Reading a binder for MafI family immunity protein, one change at a time

Our target today is MafI family immunity protein, a bacterial protein, and the binder is a small helical protein.

Target sequence: MTFDYRKLEEDLTQLLAAMTSLAPSEVSEVREFLAAGEYGVAFETLCGIIKEESKPVPKDVRRKIRELAERMKIDPTWWAGISNGE

Starting binder sequence: SPEELLEIRKEIARARLEKSPEIIGVLAVEGAKRSEGKSFSEILDMIDEAVEEGDYVLAAQYLQVISMSEPDISEEEQEEALRKVLAAARQ

Here is the predicted structure of the unmutated complex.
Amino acid sequence: MTFDYRKLEEDLTQLLAAMTSLAPSEVSEVREFLAAGEYGVAFETLCGIIKEESKPVPKDVRRKIRELAERMKIDPTWWAGISNGE
Amino acid sequence: SPEELLEIRKEIARARLEKSPEIIGVLAVEGAKRSEGKSFSEILDMIDEAVEEGDYVLAAQYLQVISMSEPDISEEEQEEALRKVLAAARQ
């Protein structure tokens, strides 16, 4: 099955927008990788920022992170810590 | 560590953008198609070939496939491949 990278880019952009606790510089960094077509890098960068800065993640946003990680087959270590509210 | 590997992948992305800043929304479809049914060791060989041909976009697509999987290759092997692509992308 062909992976729909256009839909993935849209979903990652929406996820980034839903993370309202990010500073403008953090948003710019993730958006830069999205623009380059580096969707895995963008997603993992976002997860790293959330964990390093202890950003609050609403329950529905955590669910979206897990859903996207599963679609992208990202190593669970990137998003599992977020599930714990860290 | 996964965090160290990510930092290298960021540097590769930035090096690609510096050489071709007009490239926006590069699709990873080709790398994913070519990787279908391949072992991770085979994908590492395919990265070497793409680098030798100067196709750093394709090499990066293969690296994205590895990062979007649970690879059975060591972190050391992953880092080696990443640094090779980074060095080539900066030339």
């Amino acid at each position: 099955m062909t992976f729909d990278y256009r839909k993935l880019e849209e979903d990652l952009t929406q996820l980034l927008a839903a993370m309202t606790s990010l500073a403008p510089s953090e948003v710019s960094e993730v958006r830069e990788f999205l623009a380059a077509g580096e969707y895995g890098v963008a997603f993992e960068t976002l997860c790293g920022i959330i964990k390093e800065e202890s950003k609050p993640v609403p329950k529905d946003v955590r669910r979206k992170i897990r859903e996207l990680a599963e679609r992208m087959k990202i190593d669970p270590t990137w998003w599992a810590g977020i599930s714990n509210g860290e | 560590s996964p965090e160290e590997l990510l930092e290298i992948r960021k540097e590769i992305a930035r090096a690609r953008l510096e050489k071709s800043p007009e490239i926006i929304g590069v699709l990873a479809v080709e790398g994913a198609k070519r990787s279908e049914g391949k072992s991770f060791s085979e994908i590492l060989d395919m990265i070497d070939e793409a680098v030798e041909e100067g196709d750093y976009v394709l090499a990066a697509q293969y690296l994205q496939v590895i990062s979007m999987s649970e690879p059975d290759i060591s972190e050391e092997e992953q880092e080696e491949a990443l640094r090779k692509v980074l060095a080539a992308a900066r030339q």

Every structure and every outcome I describe is computed, not measured, so treat each binding effect as a model's prediction and not as a laboratory finding.

The first design makes three changes to the binder: L17E in helix 1, V29L in helix 2 and A60G in helix 4. Together they are predicted to be strongly deleterious, and the start remains the best design so far. In the start, binder L17 lies against target E32 and A36, and V29 against target Y5, while A60 only grazes target E38. With the changes, the model finds no placement it trusts. L17E would bring a negative charge towards target E32, which may hurt, but the three changes can't be separated.

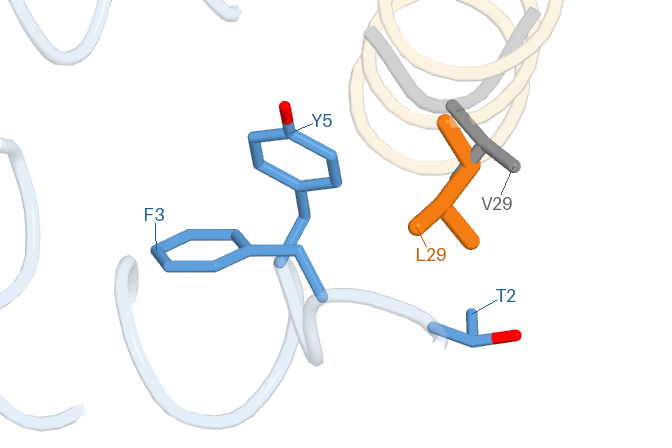
Binder V29L, old side chain gray and new one orange, laid onto the earlier design's pose with target residues T2, F3 and Y5 in blue. Each close-up shows one of several predicted models, with close polar atoms joined by dashes; the text goes by what most predictions agree on, which may be fewer bonds.

Next comes a single change in helix 1, A13Y. It ranks far lower than the best design so far, which is kept. Binder A13 is a small residue resting against target F33 and E38. With tyrosine there, the predicted complex is no longer confident. One plausible reading is size: the tyrosine may simply be too big for this spot.

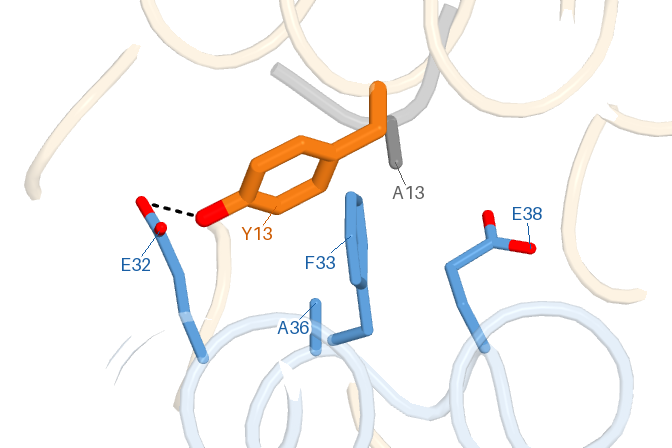
Binder A13Y beside target residues E32, F33, A36 and E38.

Now a gentler-looking change, R9K, also in helix 1. It is a much poorer predicted binder, so we stay with the start. Binder R9 forms a salt bridge with target E44 and lies along target V41. Lysine is also positively charged, yet the model loses its confident pose. That suggests charge alone isn't enough here, and that arginine's larger head group matters.

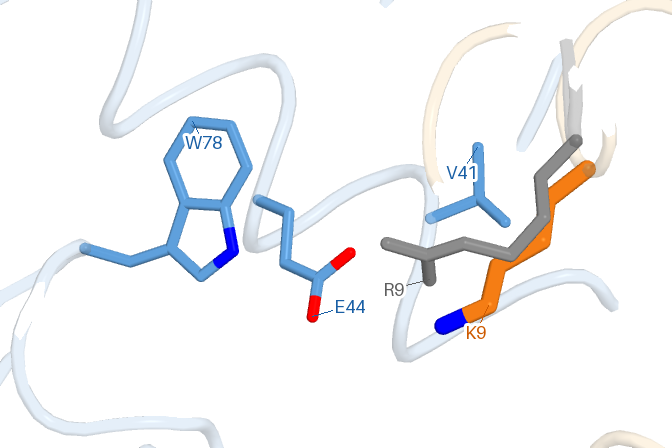
Binder R9K near target residues V41, E44 and W78.

The next design combines R9E and A13T in helix 1 with Q64M in helix 4. It scores far below the best design so far, which again stands. R9E replaces the partner of target E44 with another acid, so repulsion is a likely contributor. Binder Q64 also matters to the picture: its side chain hydrogen-bonds to the backbone of target Y39 and G40, which methionine can't imitate. No reliable pose emerges, and the blame can't be divided.

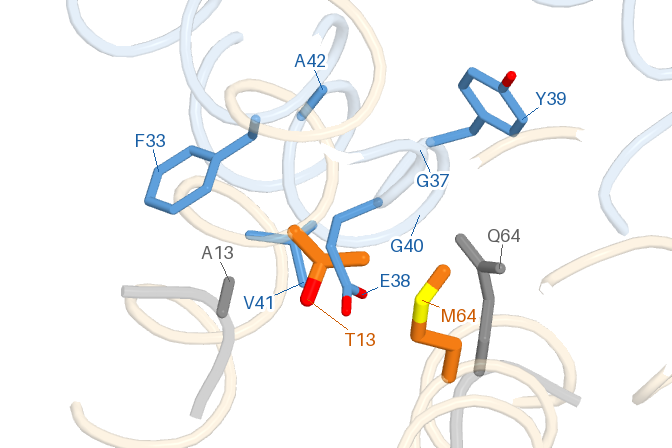
Binder Q64M and A13T, laid onto the earlier design's pose, with target residues F33, G37, E38, Y39, G40, V41 and A42.

What about L27K and S69A, both in loops, together with Q64E in helix 4? This one is a predicted loss, a plain one and not among the largest, and the start is retained. Binder E64 still hydrogen-bonds to the backbone of target Y39 and G40, but it now sits close to target E38, acid beside acid, which probably costs something. K27 loses the slight touch L27 had on target Y39, and A69 still grazes target K73. Binder R14 gains contact with target F33, without rescuing the design.

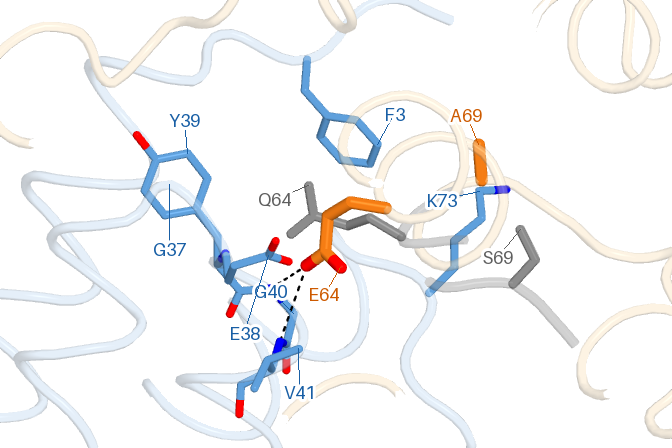
Binder Q64E and S69A, with target residues F3, G37, E38, Y39, G40, V41 and K73.

Three changes in helix 1 follow: E3A, R9F and A13Q. The combination is predicted to be strongly deleterious, and nothing is carried forward. Phenylalanine could still offer target V41 a greasy surface, but it has no charge to pair with target E44, a likely part of the loss. E3 had only a faint contact with target W78. The model again offers no dependable pose, so the share of each change is unknown.

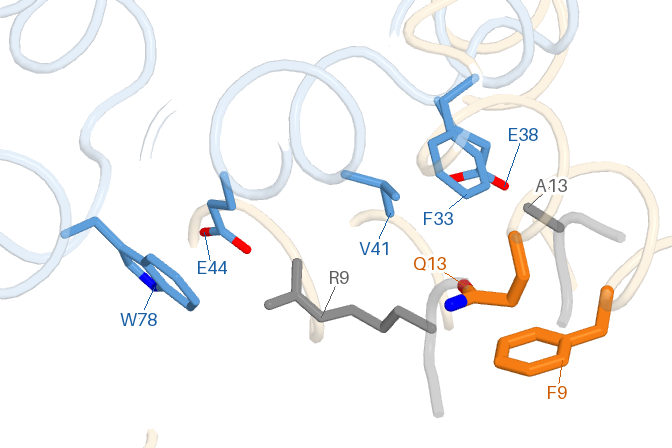
Binder A13Q and R9F, laid onto the earlier design's pose, with target residues F33, E38, V41, E44 and W78.

L6A, alone in helix 1, gives a cleaner test. It ranks far below the best design so far, which doesn't change. Binder L6 nestles against target V41, E44 and W78. Alanine keeps the greasy character but gives up most of the bulk, and the confident pose disappears. The inference is that this spot needs a side chain large enough to fill it.

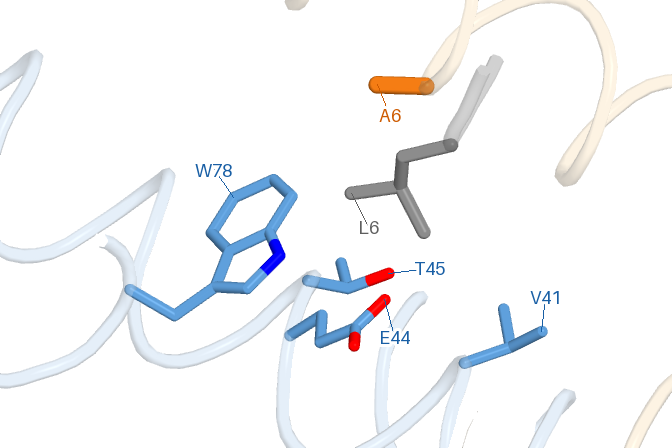
Binder L6A, laid onto the earlier design's pose, with target residues V41, E44, T45 and W78.

Now P2Q at the start of helix 1, A28P in a loop and A88L in helix 5. This is a far better predicted binder, and it becomes the best design so far. Binder Q2 keeps P2's contact with target W78. P28 still meets target Y5 and now reaches Y39 too, while L88, like A88, has no steady contact with the target. Elsewhere, binder R14 gains target F33, L27 gains Y5 and L63 gains E38, though A13 lets go of E38. Proline's extra surface against the two tyrosines may help, but no single change can claim the gain.

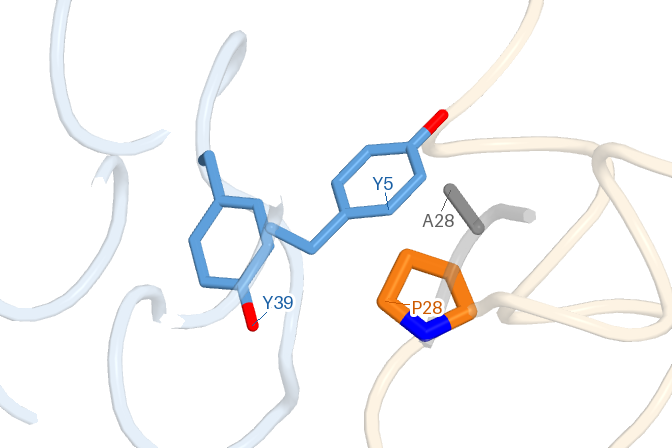
Binder A28P with target residues Y5 and Y39.

From this new best, we return to position 13 with A13V. It is predicted to be beneficial, and is carried forward. Where binder A13 touched only target F33, V13 touches both F33 and E38, and binder Q64 also comes to rest on E38. Valine probably adds a little greasy surface without the bulk of the tyrosine tried earlier.

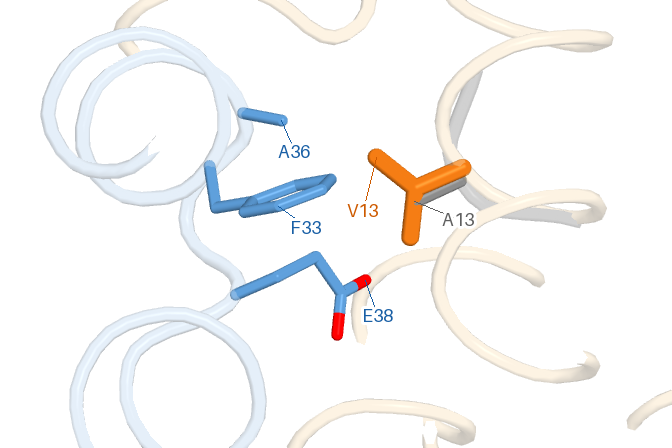
Binder A13V with target residues F33, A36 and E38.

The next design brings R14Y in helix 1, A32Q in helix 2 and M68L in helix 4. It scores far below the best design so far, so that one stays. Binder Y14 keeps R14's contact with target F33 but loses the salt bridge with target E29, a likely cost. Q32 still touches target Y5, and L68 still touches F3 and M72 while adding Y5. Contacts made by binder L17 and L27 fall away. R16 picks up a salt bridge with target E38, which evidently doesn't compensate.

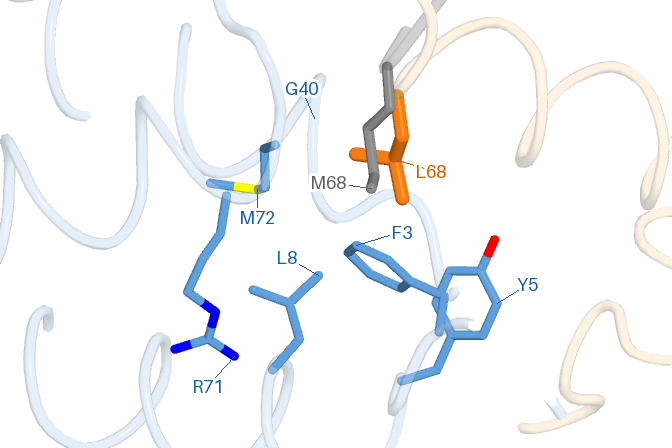
Binder M68L with target residues F3, Y5, L8, G40, R71 and M72.

V85I, a single change in helix 5, is predicted to be neutral, and the best design so far is kept. Neither the valine nor the isoleucine has any steady contact with the target, and the two side chains are close in size and character, which fits the flat result.

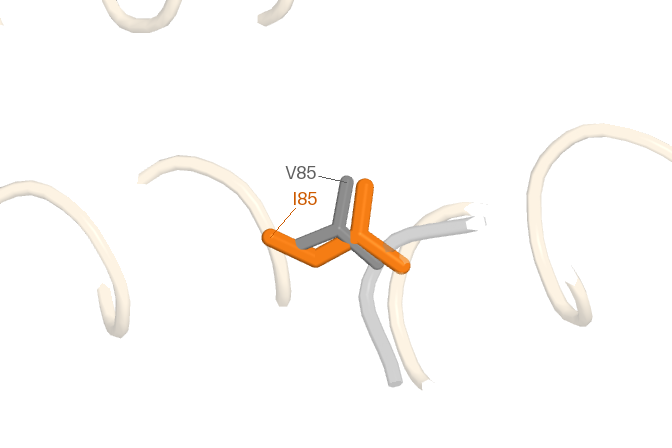
Binder V85I, with no target residue close enough to be drawn.

Then A32M in helix 2, with L63Y and S67T in helix 4. The trio is a much poorer predicted binder and is set aside. M32 still rests on target Y5, but Y63 loses L63's contact with target E38, and T67 loses S67's light touches. Binder P28 lets go of target Y39, and Q64 loses its backbone hydrogen bond to E38 as well as its side chain's bond to the backbone of Y39. Helix 4 seems to have lost its hold, though the contacts don't say which change is responsible.

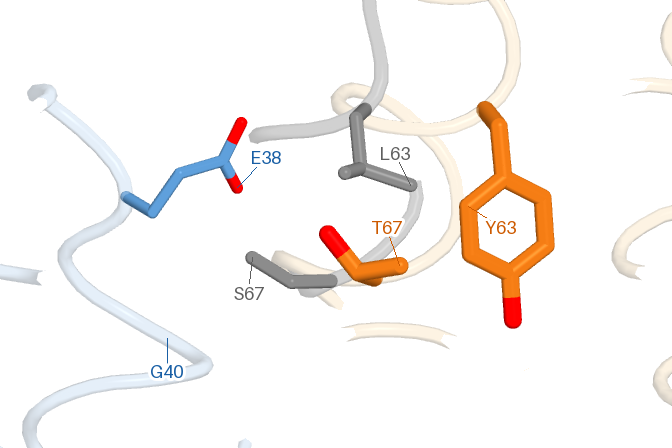
Binder S67T and L63Y with target residues E38 and G40.

A32M returns, now with K10R in helix 1 and Q64Y in helix 4. The predicted loss is large, and the best design so far is unchanged. Binder K10 had a salt bridge with target E29 and contacts with F33 and T45. Q64 was bonded to the loop around target E38, Y39 and G40. Arginine keeps K10's charge, so charge doesn't explain the result; tyrosine's bulk at position 64 might. The model commits to no pose, so this stays open.

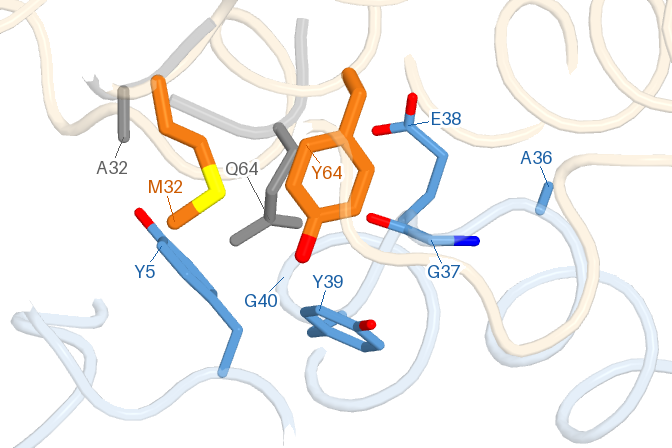
Binder Q64Y and A32M, laid onto the earlier design's pose, with target residues Y5, A36, G37, E38, Y39 and G40.

Consider R16L in helix 1, E53R in helix 3 and Q64A in helix 4. This design ranks higher, and it becomes the best design so far. Positions 16 and 53 have no steady target contact before or after. A64 keeps the backbone hydrogen bond to target E38 but gives up the side-chain bond to the backbone of Y39 and G40, so that bond appears dispensable here. Binder R14 shifts from target F33 to E32, I23 meets A36 and I24 meets A35, while L17 leaves E32. The contacts don't reveal which change brings the gain.

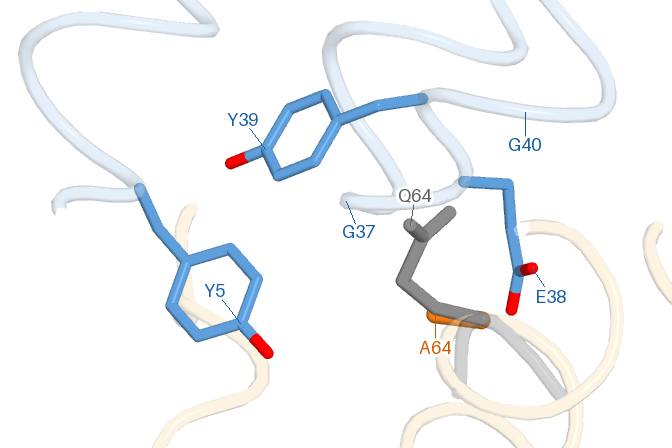
Binder Q64A with target residues Y5, G37, E38, Y39 and G40.

On that background come R9I and R14D in helix 1 and M68K in helix 4. They are predicted to be strongly deleterious together, and none is kept. Binder R9 pairs with target E44, and R14 now pairs with both E29 and E32. Isoleucine removes one positive charge and aspartate reverses the other, a likely reason for the lost pose. M68K also puts a charge where methionine met target Y5, L8, Y39 and M72.

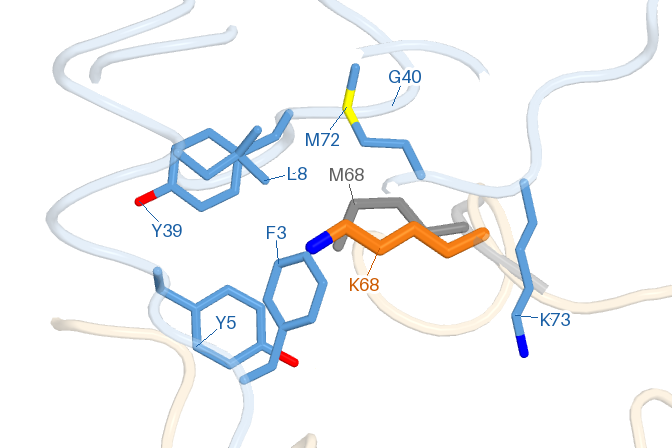
Binder M68K, laid onto the earlier design's pose, with target residues F3, Y5, L8, Y39, G40, M72 and K73.

Next, L6F in helix 1 joins A64D and M68L in helix 4. The design scores far below the best so far, which holds its place. F6 keeps all of L6's target contacts and adds T45, so lost contact there is no explanation. D64 gains a side-chain bond to the backbone of target Y39 and G40, but sits close to E38, and like charges may repel. L68 loses M68's contacts with target Y5, L8 and Y39, and binder Q2 leaves W78.

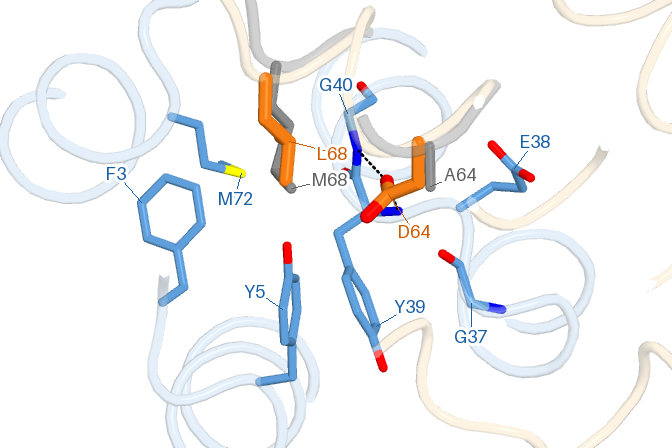
Binder M68L and A64D with target residues F3, Y5, G37, E38, Y39, G40 and M72.

Q2E in helix 1 comes with P28S and S69Q, both in loops. Here too the predicted loss is large, and the best design so far remains. The binder adopts a different pose: S28, instead of meeting target Y5 and Y39, hydrogen-bonds to E44, while E2 and Q69 have no steady target contact. Q2 had rested on target D75 and W78, so an acid near D75 may be unwelcome, but the shifted pose keeps that tentative.

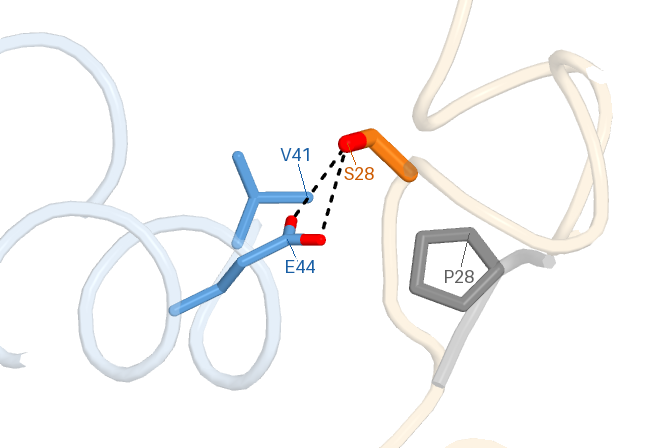
Binder P28S, with the old binder laid onto the new pose, and target residues V41 and E44.

Finally, R14Q and L17N in helix 1 and P28I in a loop. This is a far poorer predicted binder than the best design so far, and it isn't carried forward. Q14 lacks the charge to pair with target E29 and E32, and has no steady contact. N17 likewise loses target A36, perhaps because it is more polar than leucine. I28 keeps target Y5 but not Y39. Each could contribute; none is isolated.

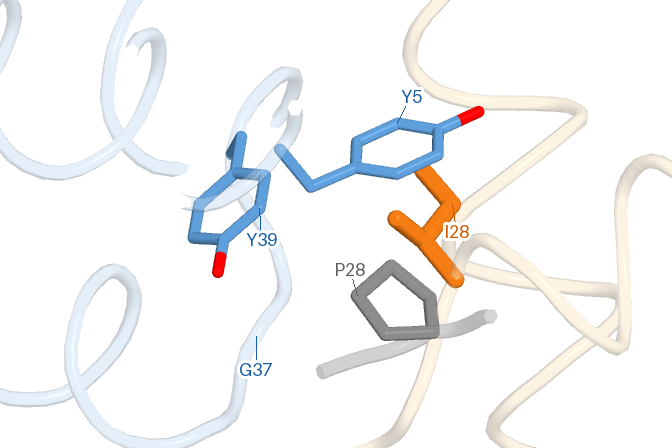
Binder P28I with target residues Y5, G37 and Y39.

So the overall best is the design that brought in R16L, E53R and Q64A, on top of P2Q, A28P, A88L and A13V. It is predicted to be far better than the start.

Best binder sequence: SQEELLEIRKEIVRALLEKSPEIIGVLPVEGAKRSEGKSFSEILDMIDEAVERGDYVLAAQYLAVISMSEPDISEEEQEEALRKVLALARQ

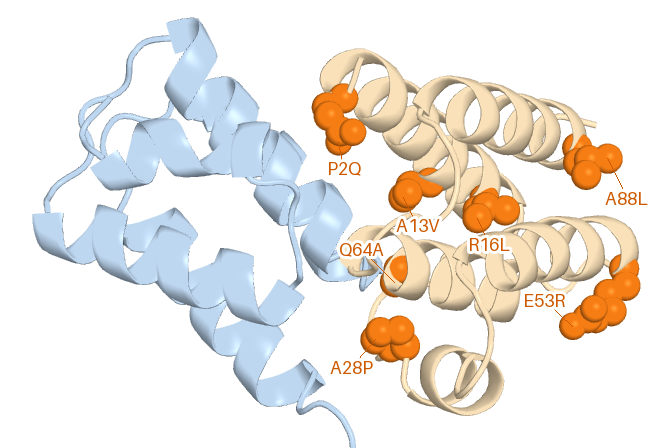
The whole complex, target pale blue and binder pale orange, with the side chains that differ from the start as orange spheres.

What does this target want from a binder? The predictions favor a helix 1 that matches grease with grease and positive charge with acid. Position 6 wants leucine, facing target V41 and W78: alanine alone fares far worse, and phenylalanine fails in company. Position 9 wants arginine for target E44, since even lysine alone is a large loss. K10 and R14 answer the acids E29 and E32; replacements there lose too, though always alongside other changes. Position 13 favors a small greasy residue, with valine above alanine and tyrosine far below. L17 suits target A36, with the same caution about grouped changes.

Around target Y5 and Y39, proline at binder position 28 and methionine at 68 look favorable, but neither is tested alone. At position 64, alanine sits in the best design, while acids near target E38 appear only in losing ones. The predictions advise against putting acids near the target's own acids, trimming L6, or crowding position 13. Far from the interface, as V85I suggests, a mild swap may change little.